Researcher: The target is a NUDIX hydrolase from Actinomycetes: MNKNYVQPAVWYATLPTAYLTAQALFTDERDRVLLVKPNYREHWGFPGGIVEDGEAPHRGVAREVEEELGLTAEIGDLLVLGWHPPEGERPRSTISFLFDAGVIADPGRIRLQYEELDAFEFVPWERAPERLAPGVAPRIPAARRARESGGTVYLPDGPPHRA

The starting design is a 68-residue minibinder: MSKRSERTRRRGRALAEKLRRRYREAAAIVEEQAKSGKLDPADVKKFRRARYRFHKVLFDGDLSGFLR

Computed backbone of the complex, before any changes:
Amino acid sequence: MNKNYVQPAVWYATLPTAYLTAQALFTDERDRVLLVKPNYREHWGFPGGIVEDGEAPHRGVAREVEEELGLTAEIGDLLVLGWHPPEGERPRSTISFLFDAGVIADPGRIRLQYEELDAFEFVPWERAPERLAPGVAPRIPAARRARESGGTVYLPDGPPHRA
Amino acid sequence: MSKRSERTRRRGRALAEKLRRRYREAAAIVEEQAKSGKLDPADVKKFRRARYRFHKVLFDGDLSGFLR
Repeated sequence: MNKNYVQPAVWYATLPTAYLTAQALFTDERDRVLLVKPNYREHWGFPGGIVEDGEAPHRGVAREVEEELGLTAEIGDLLVLGWHPPEGERPRSTISFLFDAGVIADPGRIRLQYEELDAFEFVPWERAPERLAPGVAPRIPAARRARESGGTVYLPDGPPHRA
Repeated sequence: MSKRSERTRRRGRALAEKLRRRYREAAAIVEEQAKSGKLDPADVKKFRRARYRFHKVLFDGDLSGFLR
């Protein structure tokens, strides 16, 4: 080996990384979108959270759905793949995975994690963006298009410097 | 709604304090295990989860949309 060779693990540690997040798109039988309200934030959001190291995004969202809603969901197709630039104190880009989680026939089976979540609500597609943070709201029409087309929408979100 | 209401800030602080205690407790368990050289994977997982939950409530503001 020459002096420029590093061990494999060292080299992999130098490569760029991103945060991974995964969220679930549920609807009810009236075709309304499930949103949850964290008690520590003003905006509503999709069920979901951080994808852990070594965890596939679809498994990460299933884990979060079980924790937050008490549901064992069948995670389906990827509807929206989002990209977000570094922001504030977060030094890496974020890749977000919004999966189709299907229809909840019986909302009575939801067991909300009340320690961190105040409420859940099924919101019409047209009204759901109003509940969400600006960086998240565009995922609603994208997810609807993806369900209708059977495809996946790539949704980069990187506002130019606006200062 | 670019910033949190007074009620949300108060509830967020209360939750953060509760999570801080859990994080410290989980950290103490793993630290003691590390001194003895016998880490329990289950306790390491609880520690990482507690660390994550505490900092999420502490740092993740509404404007980011980071997790949701």

Where does it sit?

Modeller: Its two helices and tail lie against a site rich in acidic residues, including the target's Glu42, Glu64, Glu67, Glu115, Glu116 and Asp118. The target's Tyr40 and Ile50 offer nonpolar surface. All structures and outcomes here come from computation, not measurement.

Researcher: What does R4H+G61Q do?

Modeller: The ranking is about the same, so the start remains the running best. In helix 1, His4 keeps arginine's contact with target Glu42 and adds Arg41. In the tail, Gln61 only grazes target Glu89, where glycine had no steady partner.

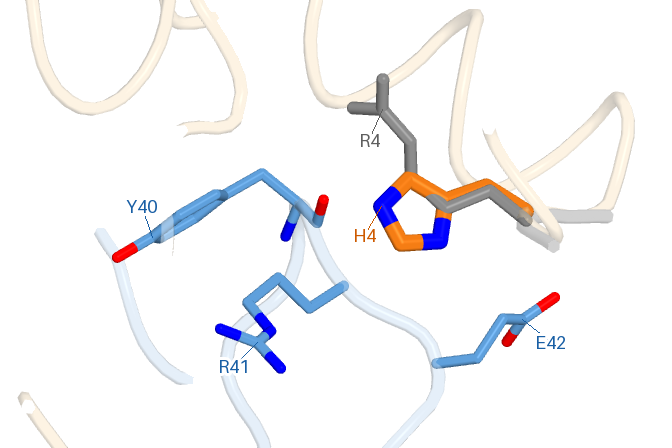
R4H near target Tyr40, Arg41 and Glu42, with the old side chain gray, the new one orange and target residues blue. Throughout, dashed lines are the polar contacts of just the one model drawn; the description keeps to bonds found in a majority of the models.

Researcher: And R4E+D60E?

Modeller: That pair ranks far lower, with no reliable pose. Binder Arg4 lay against target Glu42, and Asp60 in helix 2 formed a salt bridge with target Arg41. Glu4 may repel Glu42, or the longer Glu60 may fit poorly; this step cannot separate them.

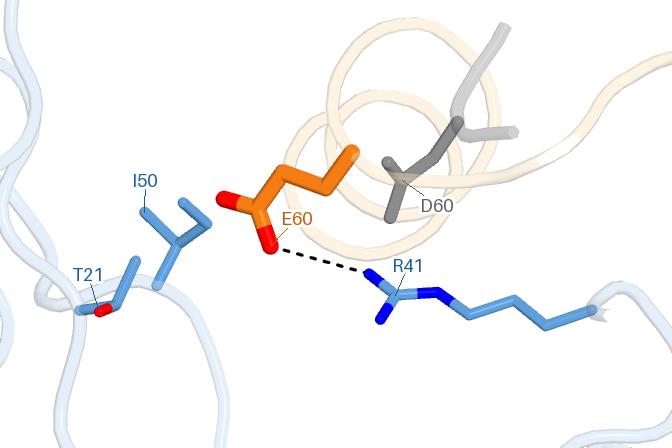
D60E with target Thr21, Arg41 and Ile50.

Researcher: What about F59M, in helix 2?

Modeller: It is predicted to bind worse. Neither side chain touches the target steadily, and binder Arg49 even gains a salt bridge to target Glu52, so the contacts don't explain the drop.

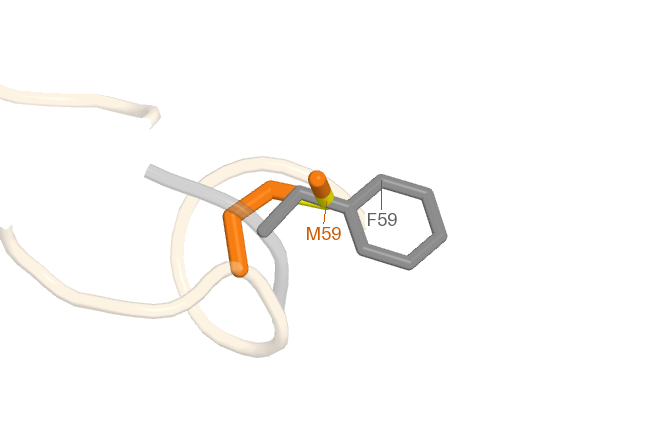
F59M, with no target residue close enough to draw.

Researcher: L15R, in helix 1?

Modeller: It is predicted to be very damaging, and its placement is uncertain. Leu15 rested against target Glu115 and Glu116. Arginine would complement their charge, so the loss suggests that leucine's compact, nonpolar shape matters more here.

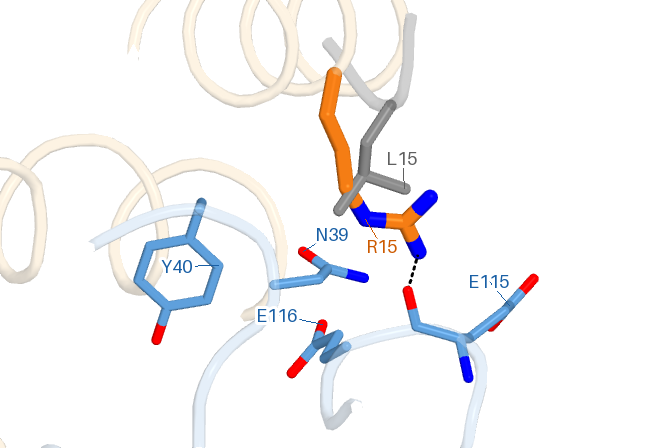
L15R with target Asn39, Tyr40, Glu115 and Glu116.

Researcher: How does R11L fare, one turn earlier?

Modeller: It ranks far lower, without a dependable pose. Leucine cannot replace Arg11's salt bridge to target Asp118, which probably helps position helix 1.

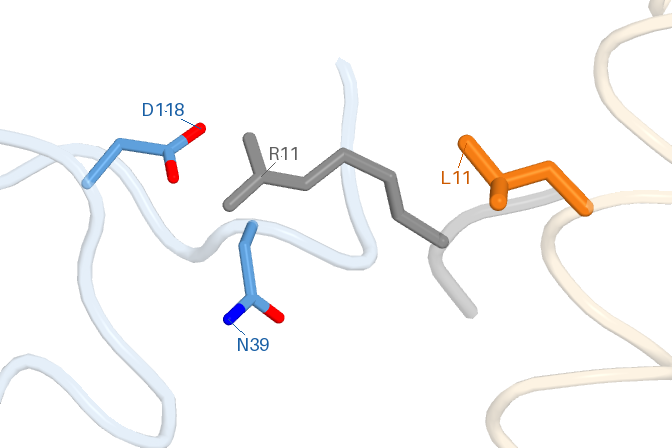
R11L overlaid on the earlier pose, beside target Asn39 and Asp118.

Researcher: What happens with R21A+D60F?

Modeller: It is predicted to bind much more tightly and becomes the running best. Position 21 in helix 1 has no steady contact before or after. Position 60 trades its salt bridge with target Arg41 for packing against Thr21, Tyr40, Gly49 and Ile50, a surface suited to an aromatic ring.

The binder shifts, and its Tyr52 gains a hydrogen bond to the backbone of target Ile50, plus contacts with Glu52 and Arg63. Binder Thr8 and Lys56 leave target Tyr40, and binder Arg49 loses its bridge to Glu64. The new ring is a plausible cause of the gain, but neither change is tested alone.

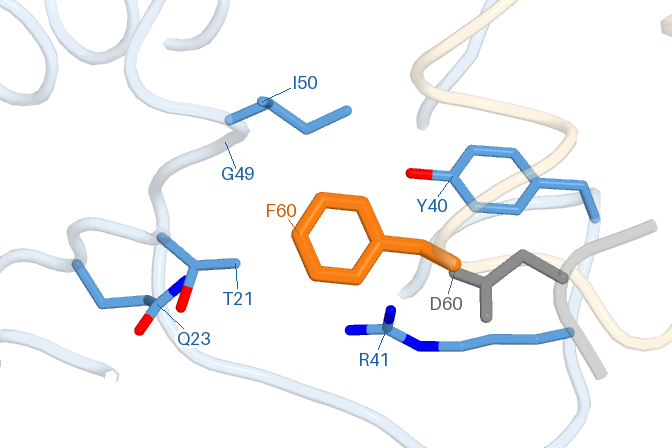
D60F with target Thr21, Tyr40, Arg41, Gly49 and Ile50.

Researcher: From there, R11W+F59V?

Modeller: Predicted binding is far worse, and no trustworthy pose emerges. Tryptophan removes the charge that paired with target Asp118. In the running best, Phe59 now nestles against target Tyr19, Thr21, Ile50 and Arg90, a patch valine may be too small to cover. Either loss could be responsible.

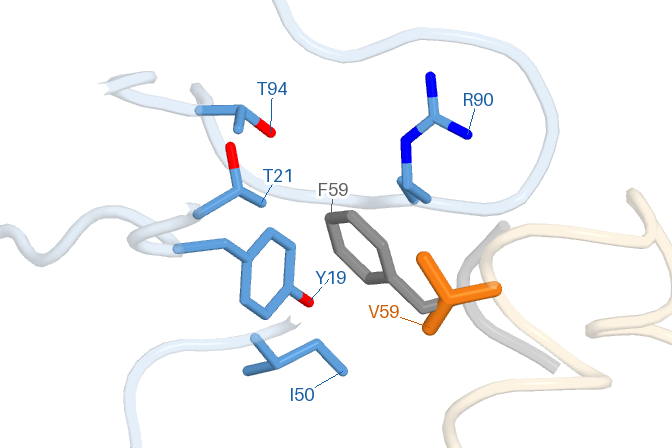
F59V overlaid on the earlier pose, with target Tyr19, Thr21, Ile50 and Arg90.

Researcher: And D62N, in the tail?

Modeller: It ranks far lower. Asp62 shared a backbone-to-backbone hydrogen bond with target Tyr40, whereas Asn62 has no lasting contact. The binder moves, and its Tyr52 loses its recently gained contacts. Since asparagine has the same backbone, aspartate's side chain may be what holds this loop in place.

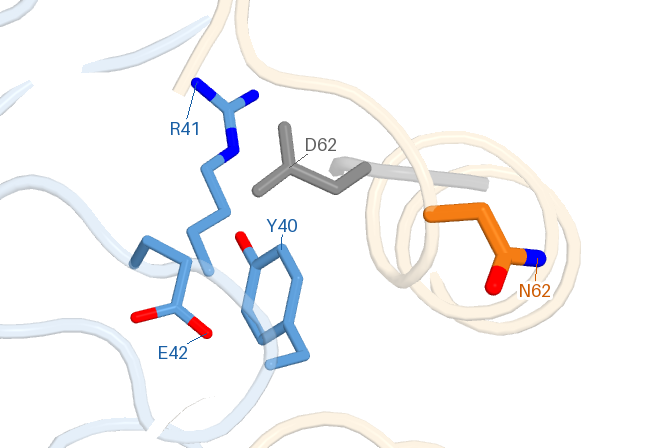
D62N with target Tyr40, Arg41 and Glu42.

Researcher: What of R22L+D62P?

Modeller: It is predicted to bind much more weakly, with no settled placement. Leucine gives up a salt bridge from helix 1 to target Glu115. Proline constrains the backbone and lacks an amide hydrogen, which could disrupt the bond to target Tyr40. Their separate effects are unknown.

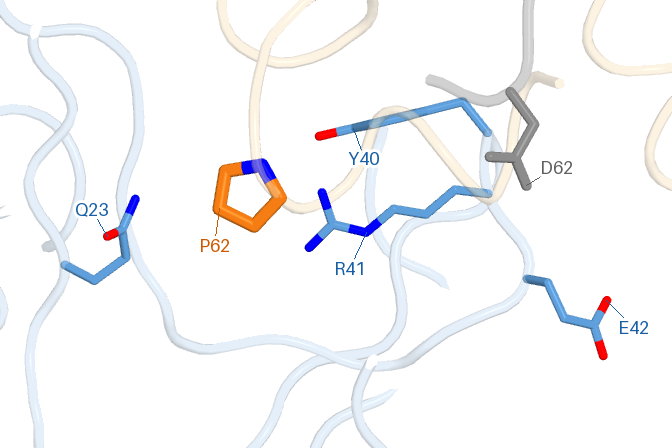
D62P overlaid on the earlier pose, near target Gln23, Tyr40, Arg41 and Glu42.

Researcher: How does F59M do on this running best?

Modeller: It ranks far lower and cannot be placed reliably. Besides covering the target's Tyr19 patch, Phe59 hydrogen-bonded through its backbone to target Arg90. Flexible methionine may be a poor substitute for a flat, rigid ring.

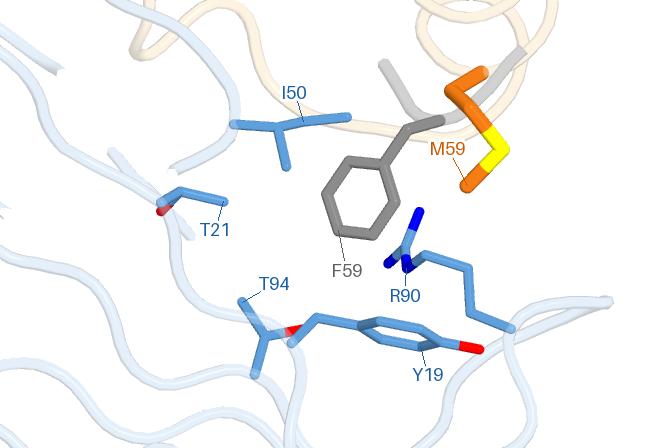
F59M overlaid on the earlier pose, with target Tyr19, Thr21, Ile50 and Arg90.

Researcher: S5A, early in helix 1?

Modeller: That is predicted to be advantageous, and it joins the running best. Ser5 hydrogen-bonded to target Glu42, and Ala5 does so through its backbone, while binder Phe60 loses touch with target Tyr40. The contacts show no obvious gain; alanine's preference for helices may help.

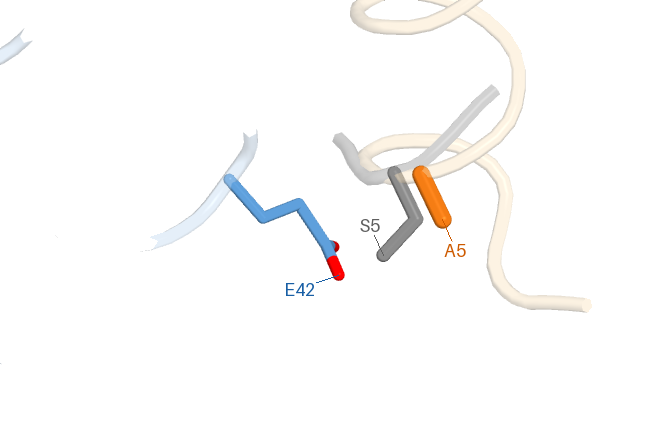
S5A beside target Glu42.

Researcher: And A16L, further along that helix?

Modeller: It ranks lower. Neither residue has a steady target partner. Binder Phe59 and Phe60 gain contacts with target Thr94 and Tyr40 respectively, but binder Asp62 loses a hydrogen bond to the backbone of target Glu42. The extra bulk may act indirectly, through the binder's own packing.

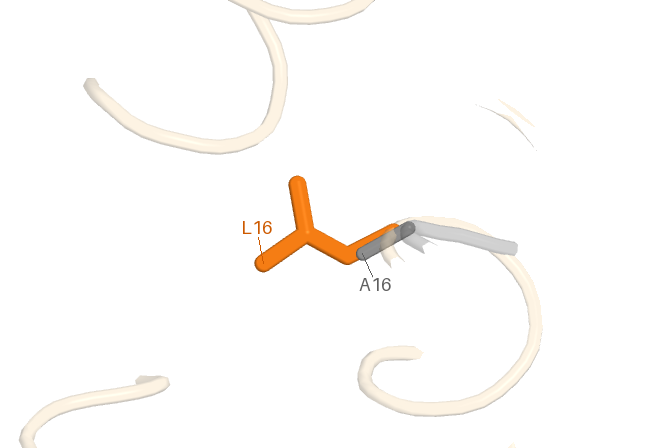
A16L, with no target residue close enough to draw.

Researcher: What does R4Q+F59M give?

Modeller: Much weaker predicted binding. Position 4 only brushes target Glu42 with either side chain. Met59 loses the ring's whole patch and merely skims target Glu89, while binder Tyr52 and Lys56 also lose packing. This step alone cannot divide the blame.

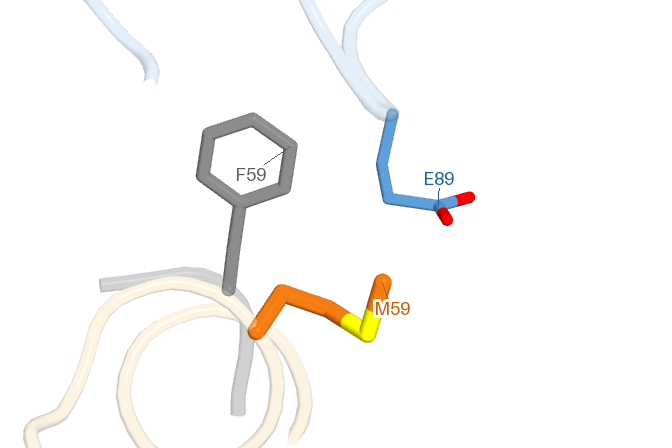
F59M near target Glu89, with the old binder laid onto the new pose.

Researcher: And A5S+S64A?

Modeller: It ranks far lower, with no convincing pose. A5S undoes the earlier gain, and S64A removes a hydroxyl from a tail residue that hardly reached target Glu89. That hydroxyl might support the loop's shape, but its faint contact explains little.

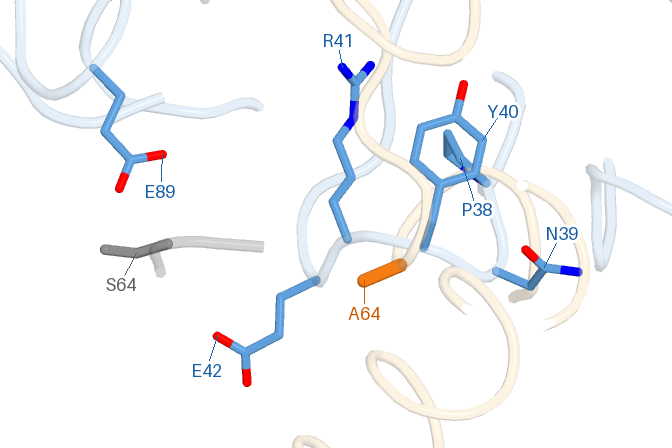
S64A overlaid on the earlier pose, with target Tyr40, Arg41, Glu42 and Glu89.

Researcher: What about R4Q alone?

Modeller: It is predicted to be very damaging, leaving the pose unresolved. Arg4's marginal contact with target Glu42 doesn't account for that. Nor is charge clearly essential, since histidine was tolerated alongside G61Q in the starting design.

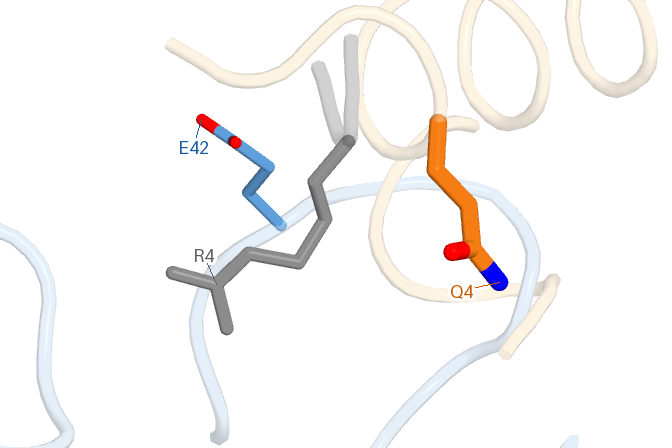
R4Q overlaid on the earlier pose, beside target Glu42.

Researcher: And F59M alone, with Ala5 present?

Modeller: It is predicted to bind far worse. Met59 still reaches target Tyr19, Ile50 and Arg90, but loses Thr21 and the backbone hydrogen bond to Arg90. Binder Lys56 also stops packing against target Glu64. Methionine ranked lower even when position 59 had no steady contact, so the ring may also support the binder's own structure.

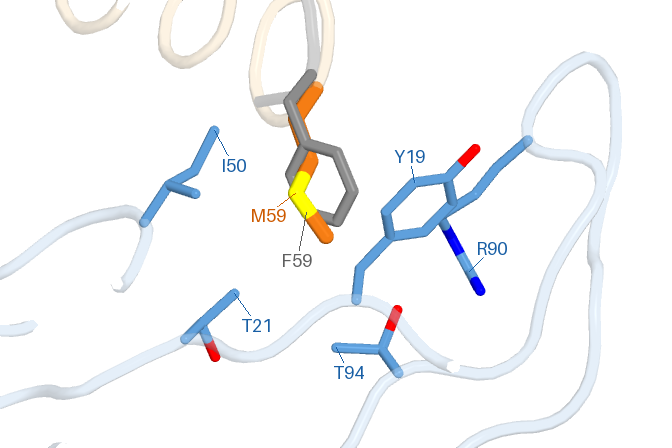
F59M with target Tyr19, Thr21, Ile50, Arg90 and Thr94.

Researcher: G65P, in the tail?

Modeller: It ranks far lower. Gly65's backbone hydrogen bond to target Glu89 gives way to a glancing contact, and binder Phe59 loses its bond to target Arg90. Proline's missing amide hydrogen and restricted geometry are likely reasons.

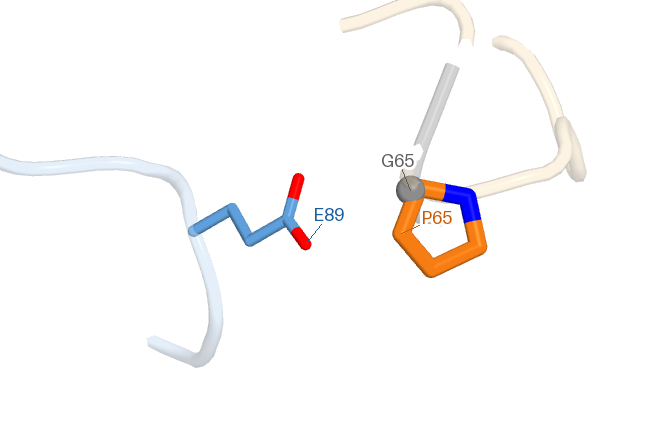
G65P beside target Glu89.

Researcher: How about A5R+K18M?

Modeller: Predicted binding is much weaker, with no credible pose. Methionine cannot keep Lys18's salt bridge from helix 1 to target Glu115, and arginine adds bulk where Ala5's backbone met target Glu42. Either change, or both, could matter.

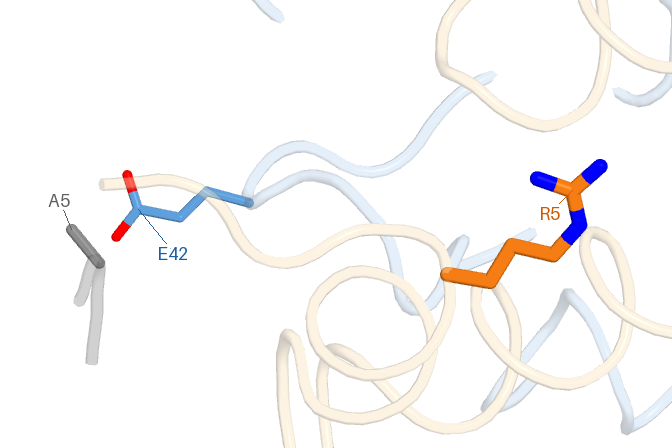
A5R overlaid on the earlier pose, beside target Glu42.

Researcher: Which design ranks highest overall?

Modeller: The one carrying S5A+R21A+D60F, which ranks far above the start and has a confidently predicted interface: MSKRAERTRRRGRALAEKLRARYREAAAIVEEQAKSGKLDPADVKKFRRARYRFHKVLFFGDLSGFLR

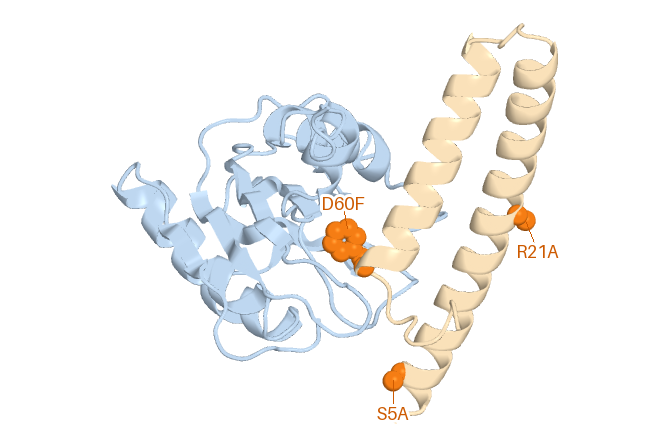
The final complex, with the target pale blue, the binder pale orange and side chains that differ from the start as orange spheres.

Researcher: So what does this target want from a binder?

Modeller: The predictions favor aromatic packing flanked by positive charge. On helix 2, Phe59 and Phe60 cover the surface around target Thr21 and Ile50, while Tyr52 adds packing and hydrogen bonds. Binder Arg11 pairs with target Asp118, and binder Lys18 and Arg22 with Glu115. Binder Arg49, Arg53 and Lys56 also meet target glutamates, though no step changes them.

Elsewhere on the binder, they favor keeping Arg4 and Leu15, small alanines at 5 and 16, and Asp62 and Gly65 for the tail's backbone hydrogen bonds. They argue against replacing the ring at 59 with methionine, removing the charge at 11, or putting proline where the tail's backbone meets the target. Even on this acidic site, they disfavor trading Leu15's packing for another positive charge.